# Changes to a nanobody designed against Savagea cystatin

Target, cystatin from Savagea (possibly a single domain): MKKWIIPLFILGTMFSVLFIQNQFSVEATIKKDELRVHRYYTLLQEEKWKEALELVHVDSKDASIDKKVEALQTSPASFTRYAIQQVEHLDGAHYYFIVHVTKEEDGIQNIYEDRVFVDEKTKKLSITSTDPNIALRSGEM

Starting nanobody, numbered sequentially rather than by an antibody scheme: EVQLVESGGGLVQTGDSLRLSCAASGSTFGIFYMAWFRQAPGKQRELVARVIGAATTEYADFAKVRFTISRDTAKQTVYLQMSSLRPEDTAVYYCAVLKDADYYWGQGTQVTVSS

This is the structural model for those sequences.
């Protein structure tokens, strides 16, 4: 009886420690991804178009980064604010960020919702958005 | 209101290759997750492979070596390249997307591998 009591208590403690350690690792990964998302929008606000687009996945069938930069340089829009609203979980361990983006276009402030996925291996962003011109500042999603 | 159209299934021989295609249309905002599932007669539907975003891929153990998933984000189309096909790969293959916590399914495409 003494042998069984000790193993069961130790096993319960080990499961609790492993669970807590896994949660810290997931939170650290999400925080690193969040910093990368912040960098993308900061670069947009600074009008550093090429640097922003280097953080984004662009399909080989999409317009080149140089063409997108040219279009953005002639655009009358500016990115006046953004806010990462929350992290939404997908199936399993995957997640995306919900970002509200304010653009000033022809003197009008428009708010769009971006949904941002950080690729697990490349760390490039995949973005889908209510902004009809999302393809200028990201890959087509 | 997402519509999925699969194509590329058929009858092939052991060792052959097939490429399945699935195009998503309609309201595609917010689709990061596209996947292939399969269902053999009398079995539960099982994941084959999935792509999240543009390039993050995951495979079932049986698919890791022989199958490749890829996505054309501009066309909202997902592909499954199947190589070295075996009779046990015989199934209806379904395309799936996850949007706003809901799964959307295609009608399926039959793959039959003869010995």
């Amino acid at each position: 009886m003494k042998k069984w009591i000790i193993p069961l208590f130790i096993l319960g403690t080990m499961f609790s420690v492993l669970f807590i350690q896994n949660q810290f690792s997931v939170e650290a990964t999400i925080k690193k991804d969040e910093l990368r998302v912040h960098r993308y929008y900061t670069l947009l606000q600074e009008e550093k178009w090429k640097e922003a687009l280097e953080l984004v996945h662009v399909d080989s069938k999409d317009a080149s980064i140089d063409k997108k930069v040219e279009a953005l340089q002639t655009s009358p829009a500016s990115f006046t604010r953004y806010a990462i609203q929350q992290v939404e979980h997908l199936d399993g361990a995957h997640y995306y960020f919900i970002v509200h983006v304010t653009k000033e276009e022809d003197g009008i402030q428009n708010i769009y919702e971006d949904r941002v996925f950080v690729d697990e291996k490349t760390k490039k962003l995949s973005i889908t958005s209510t902004d009809p011109n999302i393809a200028l500042r990201s890959g087509e999603m | 209101e997402v519509q999925l159209v699969e194509s590329g299934g058929g009858l092939v021989q052991t060792g052959d290759s097939l490429r399945l295609s699935c195009a998503a249309s309609g309201s595609t905002f917010g689709i990061f997750y596209m996947a292939w599932f399969r269902q053999a007669p009398g079995k539960q539907r099982e994941l084959v492979a999935r792509v999240i975003g543009a390039a993050t891929t995951e495979y079932a153990d049986f698919a890791k070596v022989r199958f490749t998933i890829s996505r054309d984000t501009a066309k909202q189309t997902v592909y499954l390249q199947m190589s070295s096909l075996r009779p046990e790969d015989t199934a209806v293959y379904y395309c799936a997307v996850l949007k706003d916590a809901d799964y959307y399914w295609g009608q399926g495409t039959q793959v039959t591998v003869s010995s």

Every structure and binding outcome here was computed, and none came from an experiment.

(1) Phe29Ser + Phe32Ser brought a large decline in predicted affinity from the parent sequence, here the starting design. In the binder's CDR1 loop, Phe29 had rested against target Glu113, Arg115 and Thr128 through Thr130, while Phe32 had covered a strand surface including target Tyr96, Arg115 and Phe117. The variant could not be placed reliably on the target and was dropped. Small, polar serines probably left too much of that surface uncovered.

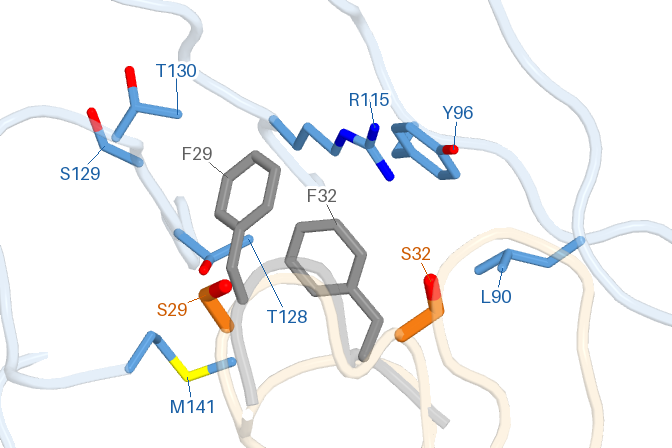
Phe29Ser + Phe32Ser laid onto the parent's pose, with old side chains gray, new ones orange and target residues, including Tyr96, Arg115 and Thr128, blue. Here and below, any dashes link polar atoms that lie close in one sampled model; the discussion ignores those that don't recur across predictions.

(2) The binder bearing Leu98Ile + Asp100Tyr was predicted to engage the target far less tightly than the parent sequence, which was kept. In CDR3, Leu98 had grazed target Leu90 and Asp91, and Asp100 had formed a salt bridge with target Arg115. No dependable complex emerged. A bulky ring may have fitted poorly beside the arginine, or isoleucine's branching near the backbone may have disturbed the loop.

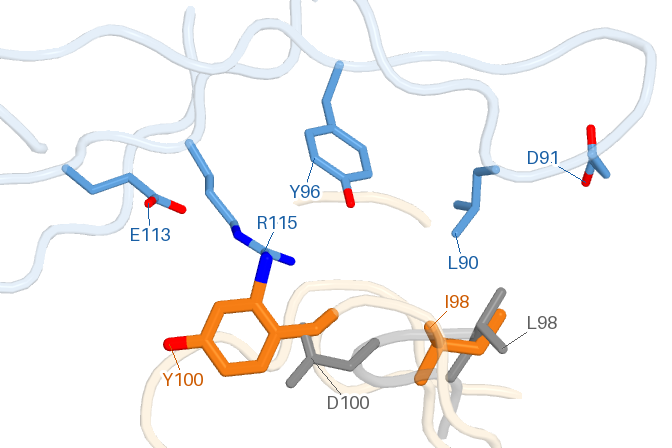
Leu98Ile + Asp100Tyr, with target Leu90, Asp91 and Arg115.

(3) When Phe29Trp + Phe32Met + Ala55Ser was made, predicted binding fell sharply, and the changes were discarded. The phenylalanines that had shared target Arg115 and Thr128 became a larger ring and a flexible chain, while Ala55 in CDR2 had only brushed target Asp119. Disrupted CDR1 packing seemed the likelier cause, although the variant's placement was too uncertain to show it.

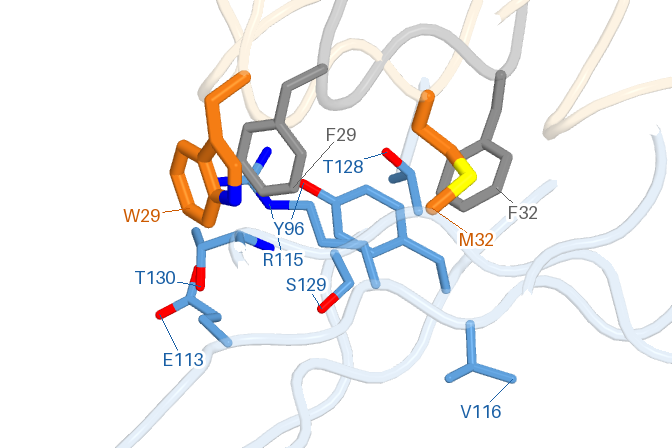
Phe29Trp + Phe32Met, with target Tyr96, Glu113, Arg115 and Thr128.

(4) Against the parent sequence, Gly30Glu + Gly53His was predicted to leave a much poorer binder, and neither change was kept. The backbone of binder Gly30 had hydrogen-bonded to target Thr128, and Gly53 in CDR2 had lain just within reach of target Phe117 and Ser126. No clear binding arrangement remained. Glycine permits close approach and unusual backbone angles, so added side chains may have crowded the interface or reshaped the loops.

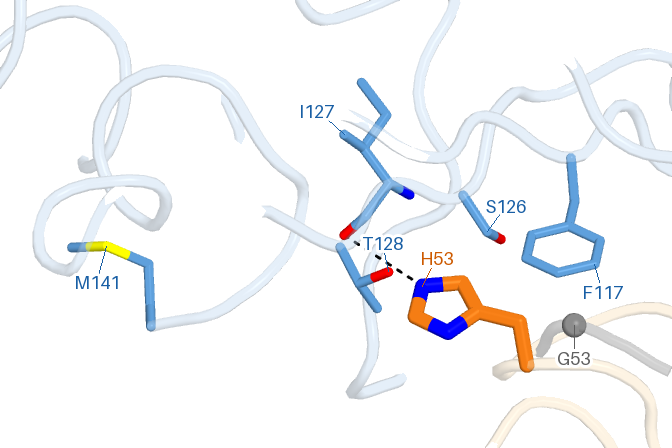
Gly53His, with target Phe117, Ser126 and Thr128.

(5) Much weaker binding was computed for Phe29Lys + Tyr33Asn + Ala54Val, so the parent sequence stood. Binder Phe29 had lain against target Arg115, Tyr33 against target Asp91, and Ala54 against target His57, with its backbone bonded to target Ser126. The new contacts could not be established. A positive lysine beside the arginine was one plausible problem, as were the lost tyrosine ring and the wider valine.

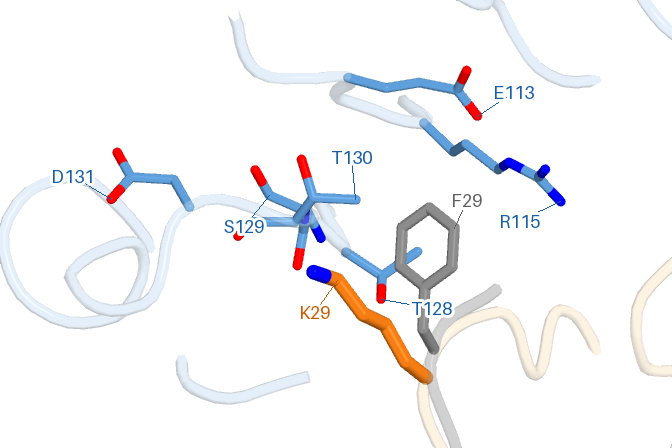
Phe29Lys laid onto the parent's pose, with target Glu113, Arg115 and Thr130.

(6) Tyr33Ser + Thr56Leu caused a steep decline in predicted affinity and was rejected. Thr56 in CDR2 had touched target Phe117 and hydrogen-bonded to target Asp119 and the backbone of Glu120. Leucine offered no hydroxyl to this polar patch, and serine probably could not replace the ring of binder Tyr33 against target Asp91. Without a trustworthy complex, both explanations remained inferences.

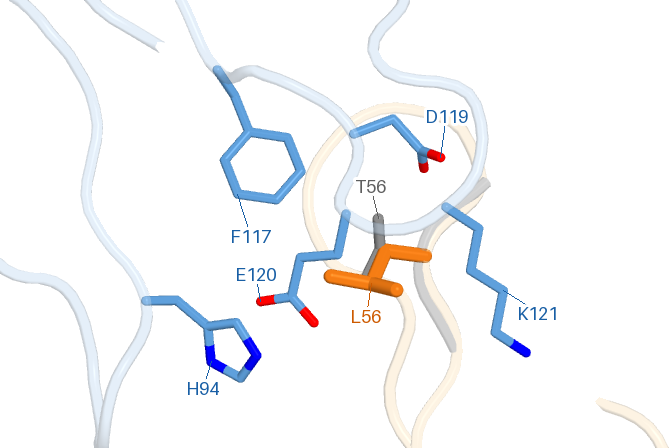
Thr56Leu laid onto the parent's pose, with target Phe117, Asp119 and Glu120.

(7) The binder bearing Ala54Gly + Ala55Gly was expected to hold the target far less tightly than the parent sequence and was set aside. Binder Ala54 had met target His57 and Ser126, with Ala55 lightly against target Asp119. The variant had no well-defined position on the target. Removing both methyl groups created a run of glycines from position 53 to 55, which may have made CDR2 too flexible.

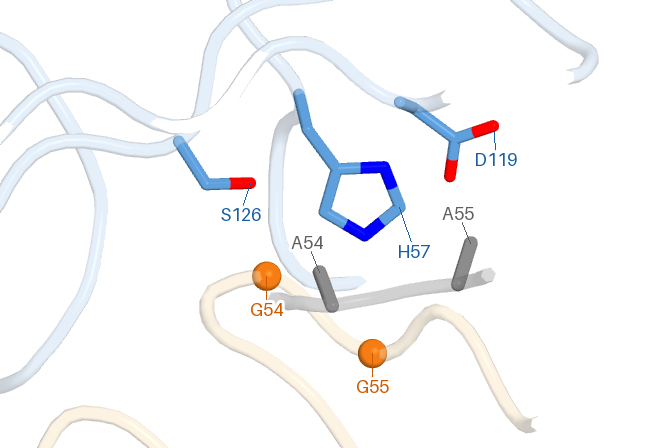
Ala54Gly + Ala55Gly, with target His57, Asp119 and Ser126.

(8) With Phe32Met + Thr56Lys, predicted binding went down a long way, and the parent sequence was retained. The changes removed the ring lying against target Tyr96 and Phe117 and the hydroxyl beside target Asp119 and Glu120. Lysine might have seemed a match for those acidic residues, but no credible complex resulted. Opposite charge was apparently not enough in this combination.

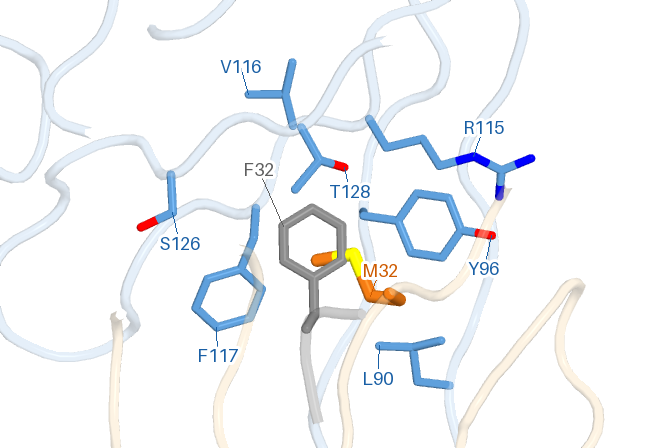
Phe32Met, with target Tyr96, Arg115 and Phe117.

(9) Leu98Val + Tyr103His was predicted to make a far poorer binder than the parent sequence and was not adopted. Binder Val98 still grazed target Leu90 but no longer reached Asp91, and His103 lost the hydrogen bond that tyrosine had made to that aspartate. Elsewhere, binder Phe29 left target Glu113, while Gly30 and Thr56 lost hydrogen bonds to target Thr128 and Glu120, respectively. Shortening these CDR3 side chains seemed to loosen the other loops too.

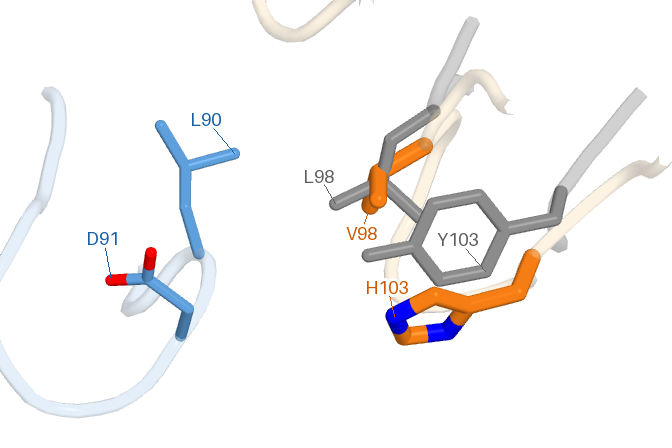
Leu98Val + Tyr103His, with target Leu90 and Asp91.

(10) For Phe29Trp + Phe32Leu, computed binding was much weaker, and the parent sequence stayed. Both positions facing target Arg115 and Thr128 remained hydrophobic, yet the variant could not be positioned with any certainty. Tryptophan at binder position 29 had also appeared in variant 3, suggesting that it was too large, but neither variant tested it alone.

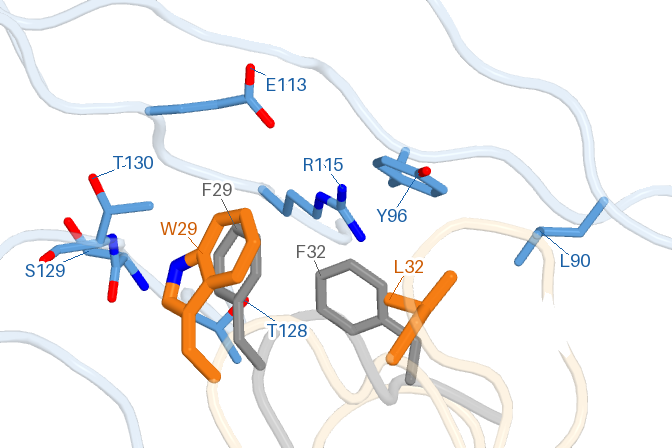
Phe29Trp + Phe32Leu, with target Tyr96, Arg115 and Thr128.

(11) Phe32Arg + Tyr33Trp produced a large drop in predicted affinity and was discarded. Binder Phe32 had lain among target Tyr96, Arg115 and Phe117, with Tyr33 against target Asp91. No reliable new contacts emerged. Arginine may have partly buried a positive charge beside another, and tryptophan may have needed more room than tyrosine.

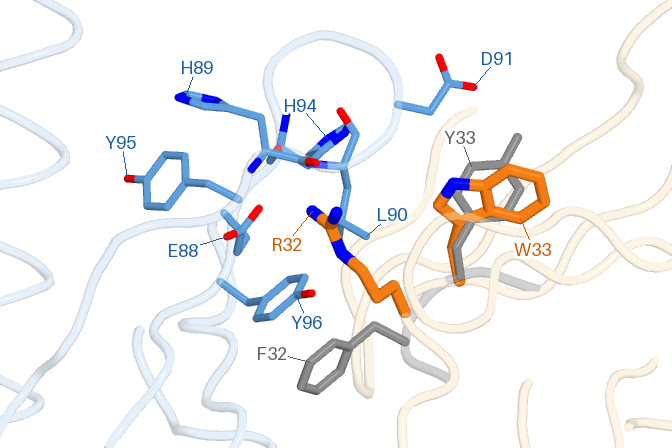
Phe32Arg + Tyr33Trp laid onto the parent's pose, with target Leu90, Asp91 and Tyr96.

(12) The binder bearing Lys99Gln + Ala101Arg was predicted to engage the target more tightly, and it became the parent sequence. Neither original CDR3 residue had made a lasting target contact, nor did Gln99, but Arg101 formed a salt bridge with target Glu88. Reaching a new partner without giving up an existing one plausibly explained the gain, although the changes were not tested separately.

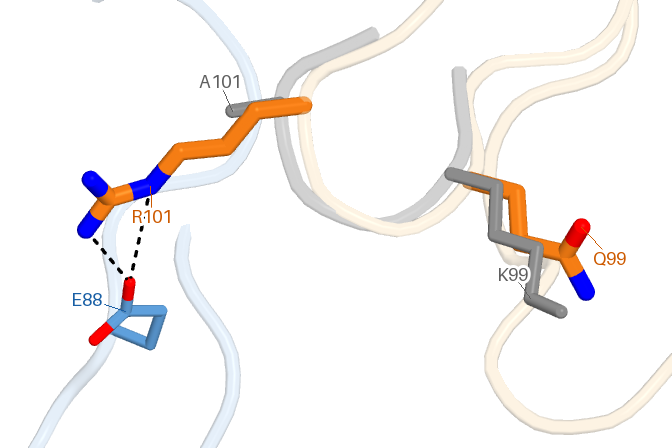
Lys99Gln + Ala101Arg, with target Glu88.

(13) When Phe32Leu + Thr56Tyr + Asp100Ser was added, predicted binding went up, and all three changes were carried forward. Binder Leu32 kept contact with target Tyr96, Arg115, Phe117 and Thr128 but not Val116 or Ser126. Tyr56 traded threonine's hydrogen bonds for one to target Glu120 and spread across target Phe117 and Asp119 through Lys121. Ser100 gave up the salt bridge and merely brushed target Arg115. Binder Tyr33 also gained target Leu90, Phe29 lost target Thr128, and framework Asp72 and Lys75 no longer sat near the like charges of target Asp59 and Lys61. Broader packing at position 56 and less repulsion may have outweighed the losses. Leucine at position 32, also present in variant 10, was evidently acceptable in this company.

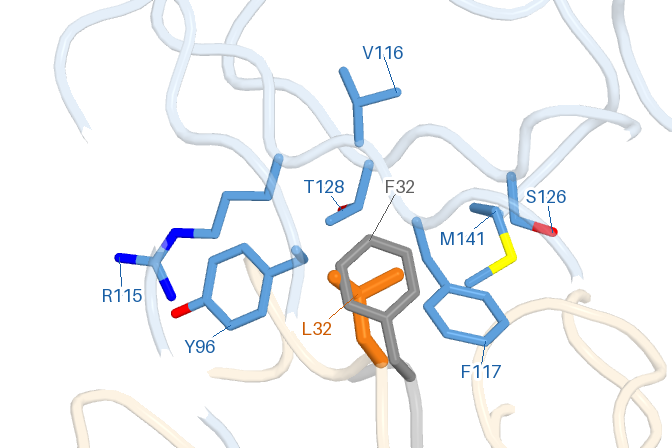
Phe32Leu, with target Tyr96, Arg115, Phe117 and Thr128.

(14) Against the new parent sequence, Arg50Gln + Ala54Leu + Thr57Tyr was predicted to leave a much poorer binder and was rejected. These CDR2 positions kept their contacts: 50 lightly with target Asp91 and His94, 54 with target His57 and Ser126, and 57 lightly with target Lys121. Binder Ile52 and Tyr56 even gained packing against target Leu90 and His94, respectively. Binder Tyr103 lost its hydrogen bond to target Asp91, as in variant 9, but the contacts otherwise did little to explain so large a fall.

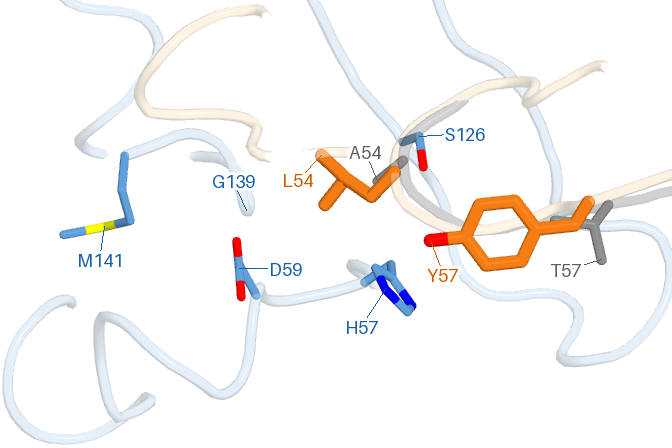
Ala54Leu + Thr57Tyr, with target His57, Asp59 and Ser126.

(15) Essentially unaltered binding was computed for Thr57Lys + Asp102Gln, and the parent sequence was kept. Binder position 57 lost a glancing contact with target Lys121, while position 102 in CDR3 had no persistent partner before or after. Both seemed peripheral to the interface.

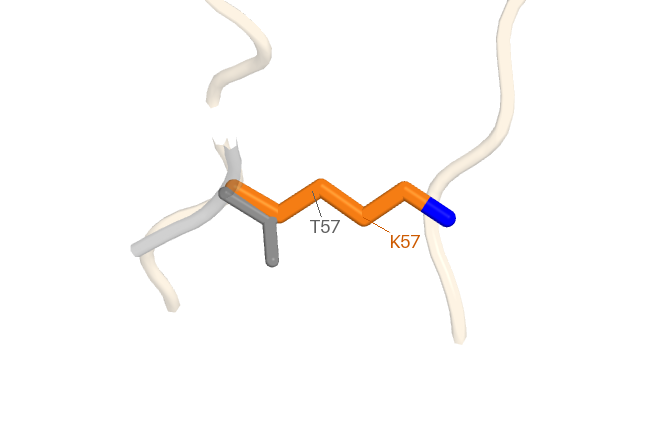
Thr57Lys, with no target residue near enough to be drawn.

(16) Thr28Ile + Asp102Gln improved predicted affinity, and both changes entered the parent sequence. Ile28 in CDR1 just reached target Ser129, where threonine had made no stable contact, and Gln102 still had no partner. Elsewhere, binder Leu32 gained packing against target Ser126, and Ser100 gained a hydrogen bond to target Arg115. The benefit may therefore have come indirectly, through better-seated loops. Comparison with variant 15 pointed toward Ile28 without isolating it.

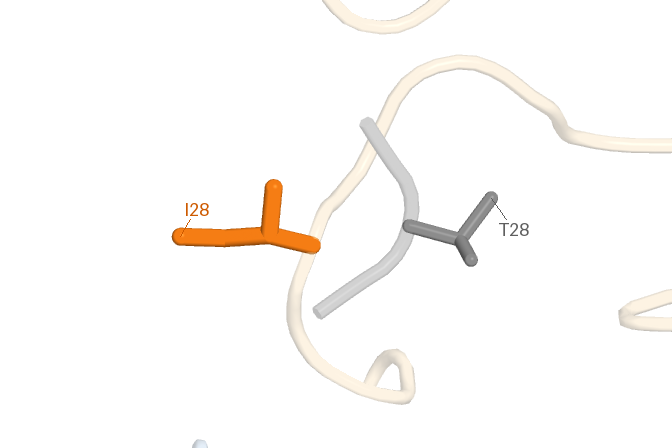
Thr28Ile, with the old binder laid onto the new pose and no target residue close enough to be drawn.

(17) The binder bearing Tyr56Ile + Leu98Tyr was predicted to engage the target far less tightly than the parent sequence and was dropped. Ile56 touched target Phe117, Asp119 and Ser126 but lost target His94, Glu120 and Lys121, along with the hydrogen bond. Tyr98 only skimmed target Leu90, whereas leucine had sat against both Leu90 and Asp91. The binder shifted, gaining CDR2 contacts with target His57, Ser126 and Glu140, while its Leu32 left target Ser126 and Thr128 and its Tyr33 lost packing against target Asp91. The new contacts apparently did not make up for the old.

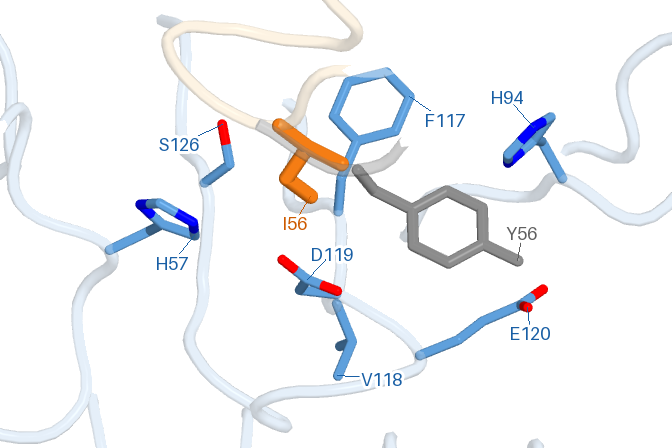
Tyr56Ile, with target His94, Phe117, Asp119 and Glu120.

The best design was variant 16, predicted to bind far better than the start. It carried Thr28Ile + Phe32Leu + Thr56Tyr + Lys99Gln + Asp100Ser + Ala101Arg + Asp102Gln.

Final sequence: EVQLVESGGGLVQTGDSLRLSCAASGSIFGILYMAWFRQAPGKQRELVARVIGAAYTEYADFAKVRFTISRDTAKQTVYLQMSSLRPEDTAVYYCAVLQSRQYYWGQGTQVTVSS

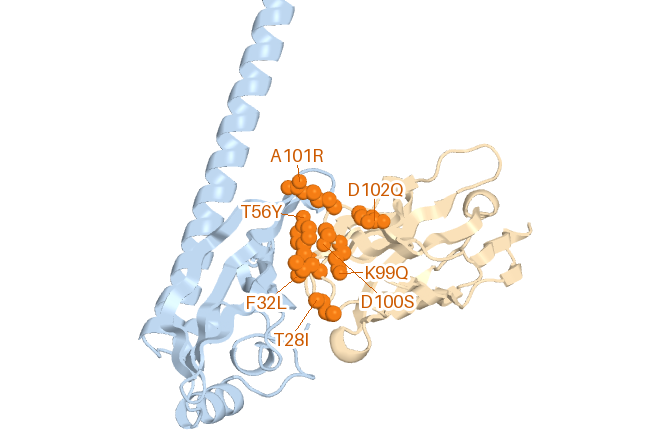
The whole final complex, with the target pale blue, the binder pale orange and side chains that differ from the start as orange spheres.

The predictions favored hydrophobic cover over the target's strands around Tyr96, Arg115 and Phe117, supplied by phenylalanine at binder position 29, leucine or phenylalanine at 32, and Ile52. At binder position 56 they favored a side chain able both to pack and to hydrogen-bond near target Asp119 and Glu120, with tyrosine in the best design. Target Asp91 was a polar anchor, held by binder Tyr33, Arg50 and Tyr103, with Leu98 alongside. The best design also placed Arg101 against target Glu88 and a small, polar Ser100 beside target Arg115, where a salt bridge was not required.

The predictions disfavored variants with small polar or positively charged residues at binder positions 29 and 32, tryptophan at 29, or leucine, isoleucine or lysine at 56. They also disfavored those replacing binder Tyr33, Arg50, Leu98 or Tyr103, or the small loop residues Gly30, Gly53, Ala54 and Ala55. Because every variant combined changes, these were patterns rather than verdicts on single residues. Overall, the predictions favored preserving the hydrophobic center, the compact loops and the bonds to target Asp91 while extending contact at the edges.